The starting design was an 85-residue helical minibinder, and its target was an HMA domain-containing protein. All the structures and outcomes that follow came from computation, not from measurement.

Target sequence: MDINIEHILLFKTDIRTEGDKRYIGKIMEEYQIDQWTVDLQDIDCVLRIVSPTLKREEVIKLVAQNGYHCEELI

Starting binder sequence: SNNLSKKDIQELGDVIEELRESAEKAGESSKTVQLFKFIREFFGEHAEKILSSPAELLQIRSELKDAANAGDFDKALQIHADYAQ

The predicted pose of the binder on its target:
Amino acid sequence: MDINIEHILLFKTDIRTEGDKRYIGKIMEEYQIDQWTVDLQDIDCVLRIVSPTLKREEVIKLVAQNGYHCEELI
Amino acid sequence: SNNLSKKDIQELGDVIEELRESAEKAGESSKTVQLFKFIREFFGEHAEKILSSPAELLQIRSELKDAANAGDFDKALQIHADYAQ
């Protein structure tokens, strides 16, 4: 088992409710992103994706196209 | 053989949570704070697969505690990377 911090993508979002999270889950499934979560209790509604190949810009576009704010967490 | 105790794994998780809290209070970036949160969750779920022995668990816990006491959060993240293979 390998943890590579470089593969952890973190975003500030407005994915705020369980319904929002379920909708995002369908989008993640459609794009074959299988290691993701949203922390609904975090003030920044942090979306976390673990992927060796996805780029931050691709995630930002995907999430924005589906109606949510998404920016790199700094 | 896997001789890691649940208590030892919980204590490692506690040290990582202390790092997360300290990073937040020290004004570290939100990214850094969230990385410690992920690491705590990951070790809590996968410690027996990541760590080969109680000695290795004690080693990483001691190193993380020393980094926390020094306020060296970049070192703490590097320690985790060194154990991730």

The binder lay against the target with its second and fourth helices. From helix 2, L35 and F38 covered a hydrophobic strand surface formed by the target's I8, L10 and V50, while Q34, K37 and E41 met charged residues nearby. From helix 4, L77, H80 and A84 gathered around the target's I3 and I5. Each candidate carried mutations in the best binder so far, which we'll call the parent.

## Candidate 1

We begin with S30W, F38M and F42M. S30 had touched the target's L73 and I74, F38 its I3, I8, R48 and V50, and F42 its M1 and I3. The modelled interface deteriorated sharply, and the binder could not be placed reliably. Losing two aromatic rings may have hollowed out the packing, though the bulky tryptophan could also have interfered.

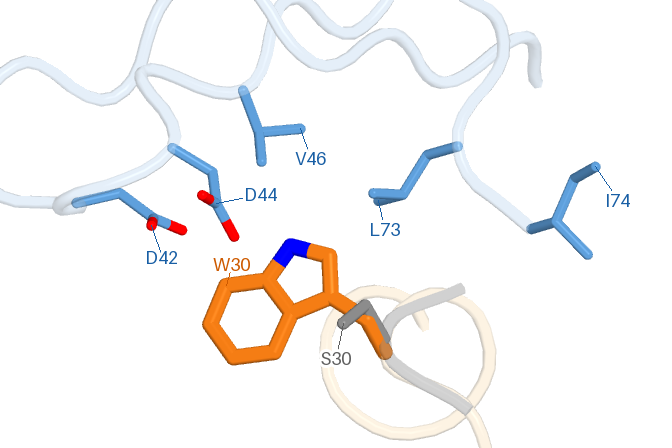
S30W near target D44, L73 and I74, with the old side chain gray, the new one orange and target residues blue. The close-ups each come from a single predicted structure, whose polar contacts are dashed; some don't hold up in repeat predictions, and the text doesn't count them.

## Candidate 2

Next came K31I, L35E and I39M. K31 had rested on target I74, L35 on target I5, I8 and L10, and I39 on that same I5. The result was a large deterioration, with no trustworthy model of the complex. A charge in the hydrophobic patch was a likely culprit, but it was not tested alone.

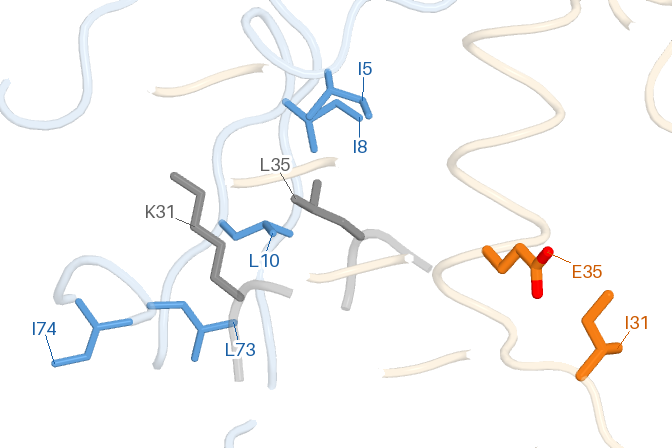
K31I and L35E laid onto the parent's pose, near target I5, I8, L10 and I74.

## Candidate 3

Here Q34K accompanied F42L and H80Q. Q34 had hydrogen-bonded to the target's D42 and touched its L10, V46 and L73; F42 had covered its M1 and I3, and H80 its I3 and I5. The modelled interface held about level, and the parent stayed. K34 formed salt bridges with target D42 and D44, but L42 reached only target I3 and Q80 made no lasting contact. Gains and losses may have cancelled.

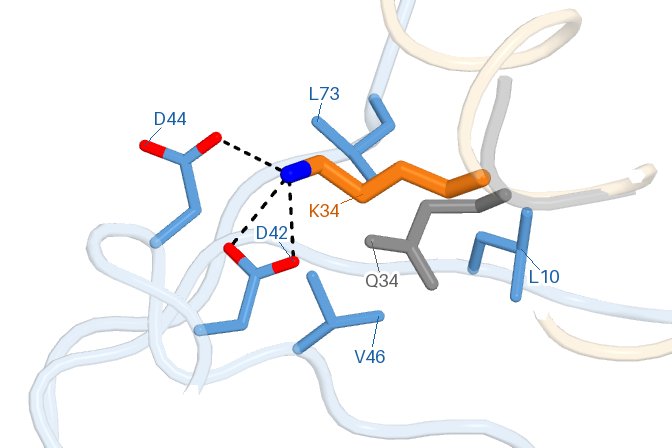
Q34K among target D42, D44, V46 and L73.

## Candidate 4

This candidate combined K31R, F42L and A81N. K31 had leaned on target I74 and F42 on target M1 and I3, while A81 had no regular partner. The modelled interface improved greatly, making this the new parent. N81 hydrogen-bonded to the target's N4, E6 and I5 backbone. That network seemed the likeliest source of the gain, since L42 kept only target I3 and R31 sat near the target's like-charged R56, but no candidate isolated it.

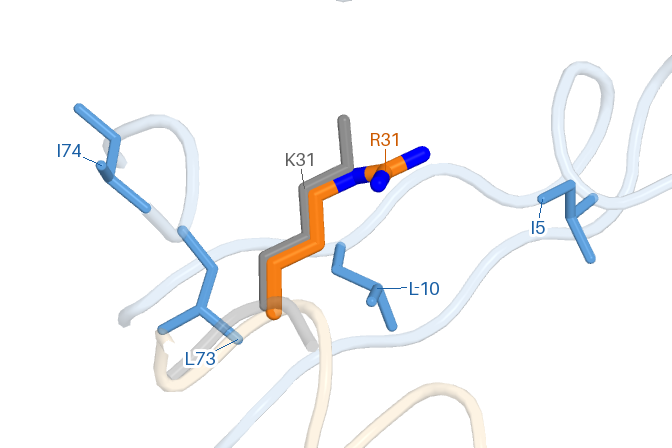
K31R beside target I5, L10, L73 and I74.

## Candidate 5

Now consider R31V, L35G and E41F. R31 had been near target R56, L35 had covered target I8 and L10, and E41 had paired with target R48. A severe deterioration followed, leaving the binder's position uncertain. Glycine offers no side chain for packing and loosens helices, and phenylalanine cannot form a salt bridge, so either could have contributed.

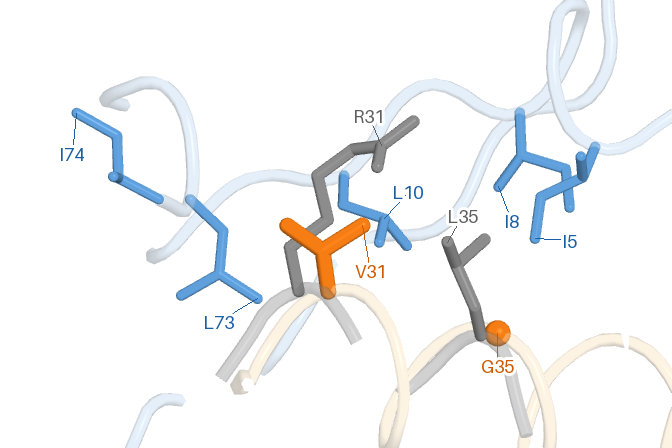
R31V and L35G with target I5, I8, L10 and I74.

## Candidate 6

R31W alone replaced the binder's positive charge near target R56. The modelled interface deteriorated. W31 settled against target L10, but the binder's N81 lost its hydrogen bond to target N4. Perhaps fitting the large ring shifted the binder enough to outweigh any relief from repulsion.

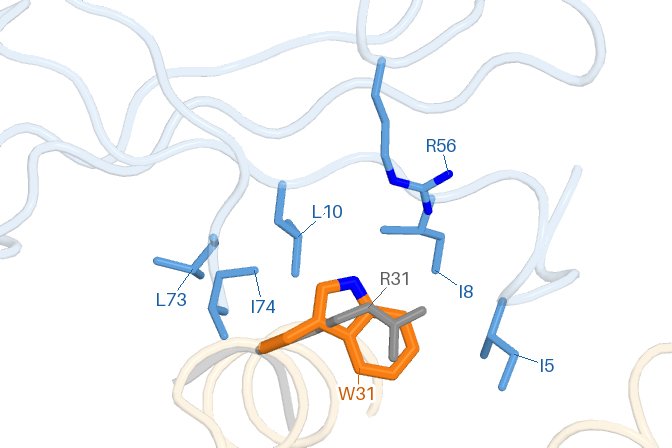
R31W among target I8, L10, R56 and I74.

## Candidate 7

K37N, F38V and L77G involved both contacting helices. K37 had formed a salt bridge with the target's D39, F38 had lain across its I8, R48 and V50, and L77 had met its I5. The modelled interface deteriorated heavily, and no dependable arrangement emerged. Shortening all three side chains probably removed too much support at once.

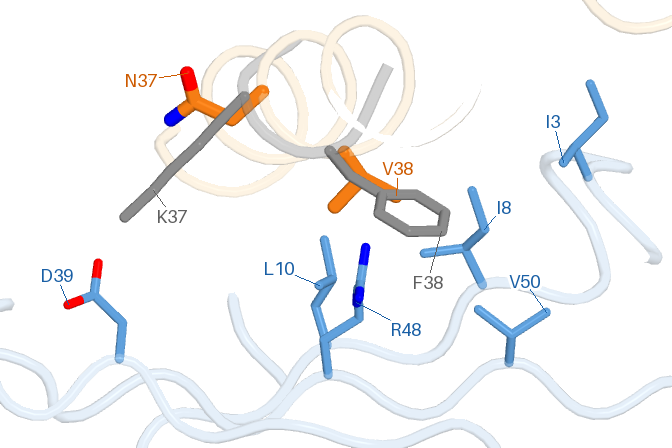
F38V and K37N facing target I8, D39, R48 and V50.

## Candidate 8

K49N changed a lysine that only grazed target M1. The modelled interface was essentially unchanged, so the parent was retained. N49 had no persistent contact, suggesting that this edge position had contributed little.

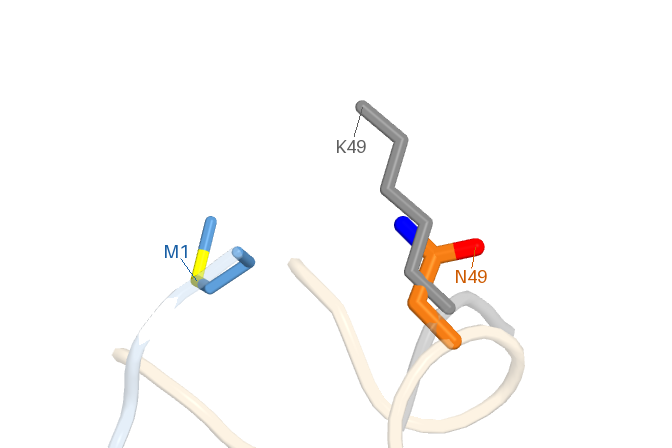
K49N next to target M1.

## Candidate 9

With F38L, leucine replaced the ring spanning target I8, R48 and V50. This brought a deterioration. L38 kept the first two contacts but missed V50, and the binder's N81 lost its bond to target N4. Being hydrophobic was apparently not enough here without the reach of phenylalanine.

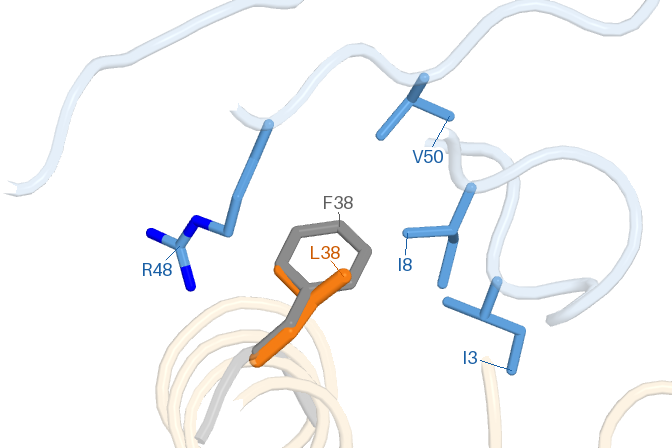
F38L against target I3, I8, R48 and V50.

## Candidate 10

S30K altered a serine that touched target L73 and shared a backbone hydrogen bond with target I74. The modelled interface improved, and the mutation was carried forward. K30 preserved both contacts and added a salt bridge to target D44. Its long, positive side chain presumably reached an acidic partner that serine had left unused.

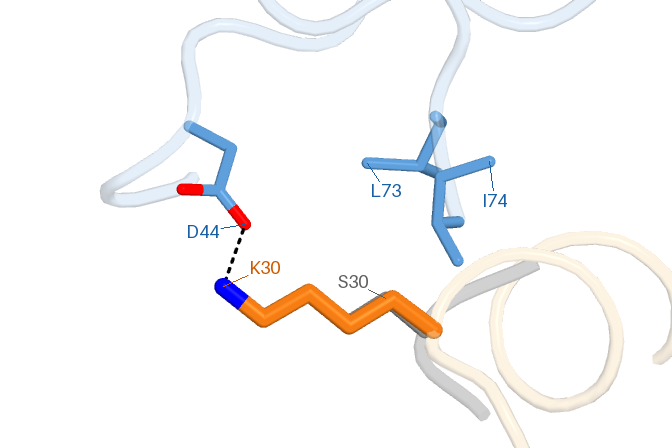
S30K beside target D44, L73 and I74.

## Candidate 11

F38H, E41D and N81D came together. F38 had covered the target's I8, R48 and V50, E41 had paired with its R48, and N81 had engaged its N4, I5 and E6. The modelled interface deteriorated. D41 kept the salt bridge and H38 hydrogen-bonded to target R48, but the contact with target V50 disappeared, as did the hydrogen bonds from binder position 81. Either loss may have mattered; aspartate lacks the amide that lets asparagine donate such bonds.

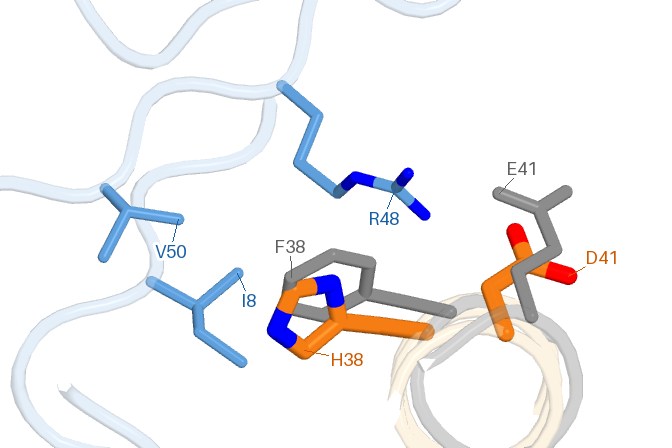
F38H and E41D with target I8, R48 and V50.

## Candidate 12

The next mutations were K30D, Q34H and F38L. K30 had paired with target D44, Q34 had bonded to target D42, and F38 had spanned target I8, R48 and V50. The deterioration was large. H34 kept the glutamine's contacts, but D30 set a negative charge beside target D44, and L38 again fell short of target V50. Repulsion plausibly compounded the cost already seen for F38L.

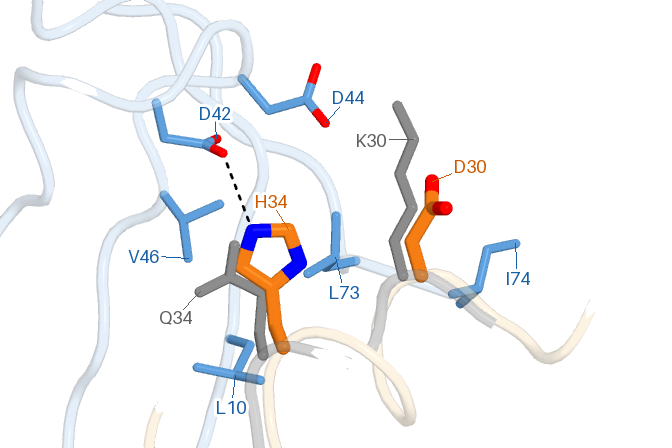
Q34H and K30D near target D42, D44, V46 and L73.

## Candidate 13

I39L moved a branch in a side chain that just brushed target I5. The modelled interface deteriorated. L39 made no stable contact, and the binder's H80 lost its packing and hydrogen bond with target I3. The change of shape may have been passed along to helix 4.

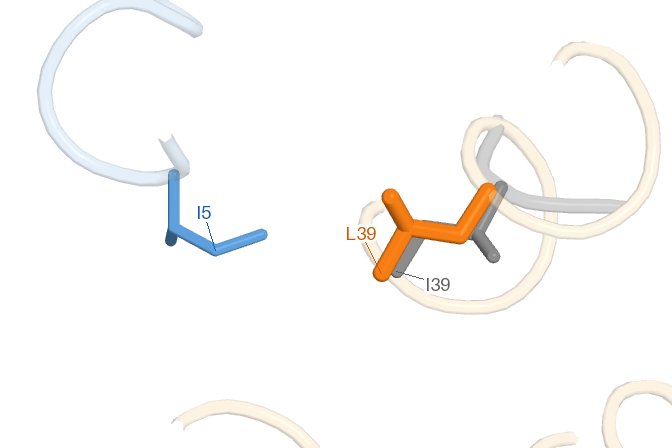
I39L beside target I5.

## Candidate 14

Then came L35D, F38W and A84L. L35 had sat on the target's I5, I8 and L10, F38 on its I8, R48 and V50, and A84 on its I3. The modelled interface deteriorated drastically, with no convincing placement of the binder. An acid facing hydrophobic residues was again suspect, although the two enlarged side chains might have added crowding.

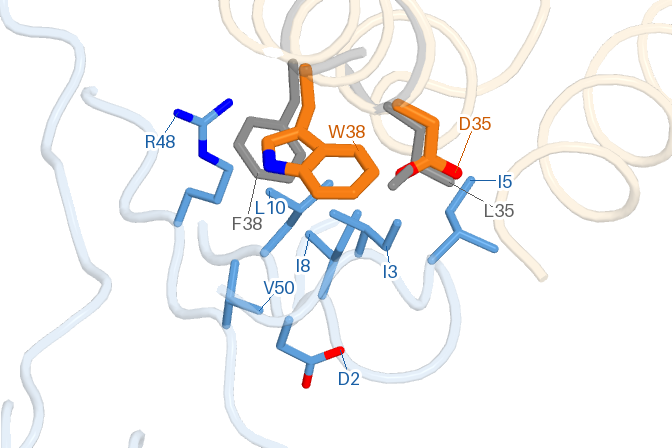
F38W and L35D facing target I5, I8, L10, R48 and V50.

## Candidate 15

L77V shortened a helix 4 residue resting on target I5. A deterioration resulted. V77 no longer held that contact, and the binder's H80 and N81 lost hydrogen bonds to the target backbone. Despite some new packing elsewhere, leucine's length seemed to help seat this helix.

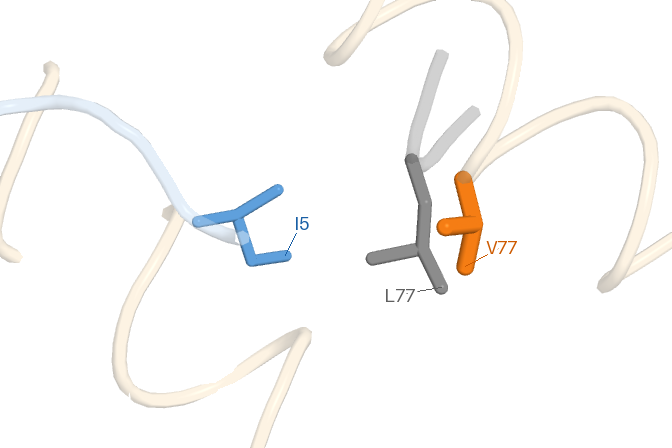
L77V next to target I5.

## Candidate 16

This one carried Q34K, K49E and A84L. Q34 had contacted the target's D42, V46 and L73, K49 had skimmed its M1, and A84 had touched its I3. Overall, little changed, and the parent remained. K34 made salt bridges to target D42 and D44, and L84 a backbone hydrogen bond to target I3. Lost packing by the binder's F38, I50 and L77 may have offset them.

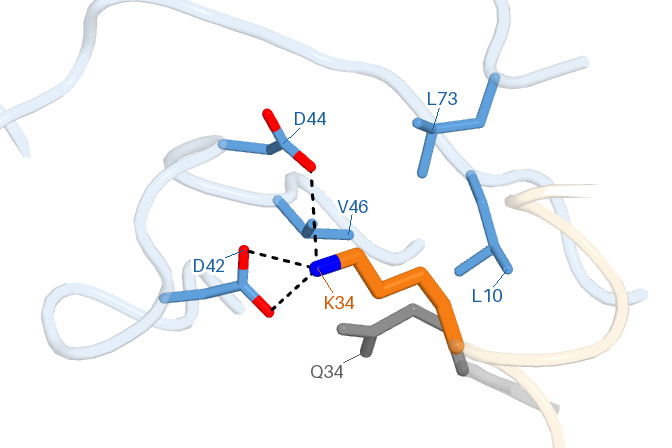
Q34K with target D42, D44, V46 and L73.

## Candidate 17

S29D, L35P and N81S followed. S29, in a loop, had lightly touched the target's I74, L35 had covered its I5, I8 and L10, and N81 had bonded to its I5 and E6. The modelled interface deteriorated steeply, and new contacts could not be assigned. Proline probably distorted helix 2, though the other mutations could have shared the blame.

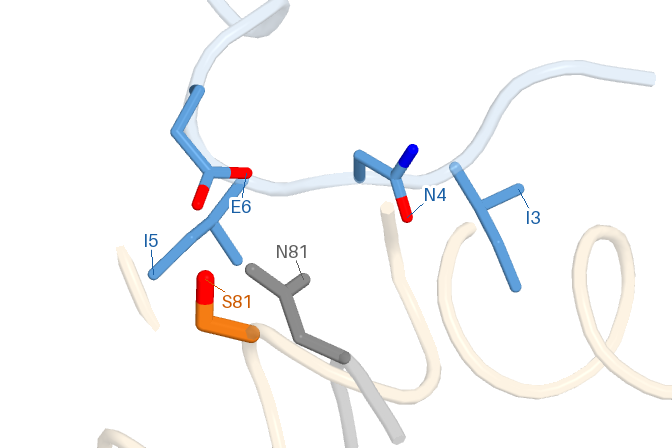
N81S laid onto the parent's pose, beside target I3, N4, I5 and E6.

## Candidate 18

Here I39L was joined by K75R and A84L. I39 had grazed target I5, K75 on helix 4 had no consistent target partner, and A84 had rested on target I3. The modelled interface improved, and this became the parent. L39 now packed against target I5, the binder's L42 and K49 met target M1, and its R31 bonded to the backbone of target I8. R75 stayed out of contact, L84 only brushed the target's first residues, and the binder's I50 and H80 let go of target I3. Since I39L alone had been unfavorable, the combination may have reseated the binder, but the contacts did not explain how.

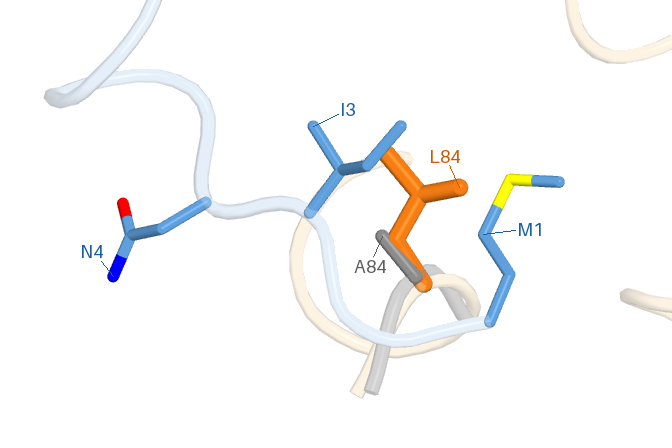
A84L near target M1, I3 and N4.

## Candidate 19

K49E reversed the charge of a residue now lying against target M1. The modelled interface stayed much the same, and the mutation was not kept. E49 made the same contact, which suggested that charge mattered little there.

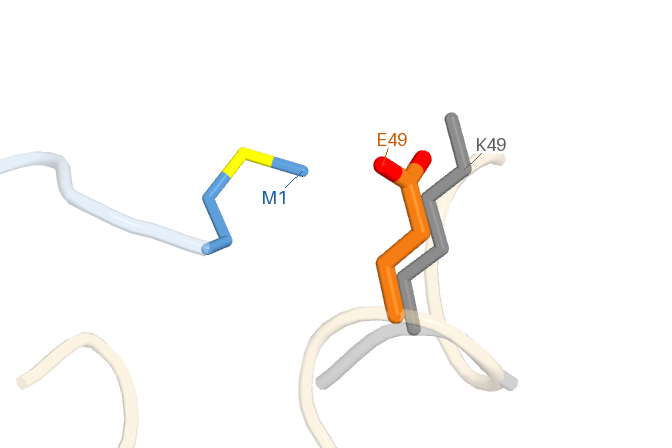
K49E beside target M1.

## What the target wanted

The best design overall was candidate 18, carrying S30K, K31R, I39L, F42L, K75R, A81N and A84L. Its interface was confidently predicted and greatly improved over the start.

Final binder sequence: SNNLSKKDIQELGDVIEELRESAEKAGESKRTVQLFKFLRELFGEHAEKILSSPAELLQIRSELKDAANAGDFDRALQIHNDYLQ

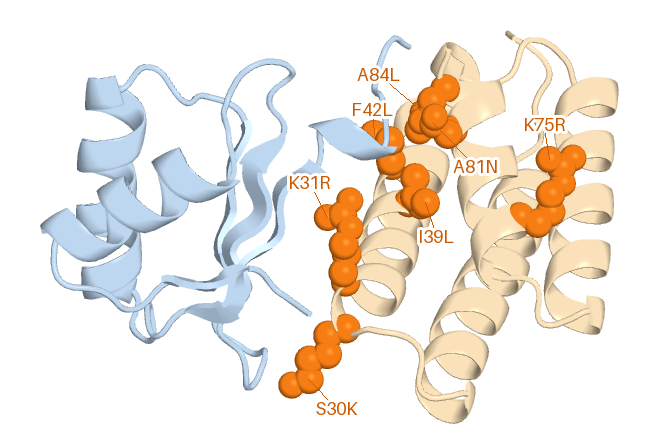
The final complex, with the target pale blue, the binder pale orange and side chains that differ from the start as orange spheres.

So what did the predictions favor? At the center, they favored hydrophobic side chains with enough reach: L35 on target I5, I8 and L10, F38 extending to target V50, and L77 on target I5. Single mutations supported F38 and L77, whereas L35 was only ever changed in combinations.

Around that core, they favored matched polar groups, most clearly the positive K30 opposite target D44. The best design also kept Q34, K37 and E41 facing target D42, D39 and R48 respectively, and the N81 amide on the backbone of target I5. Binder position 49 was tolerant, while leucine at 39 was favored only alongside other mutations.

The predictions argued against an acid, glycine or proline at binder position 35, smaller side chains at 38 or 77, tryptophan at 31, and a negative charge facing target D44.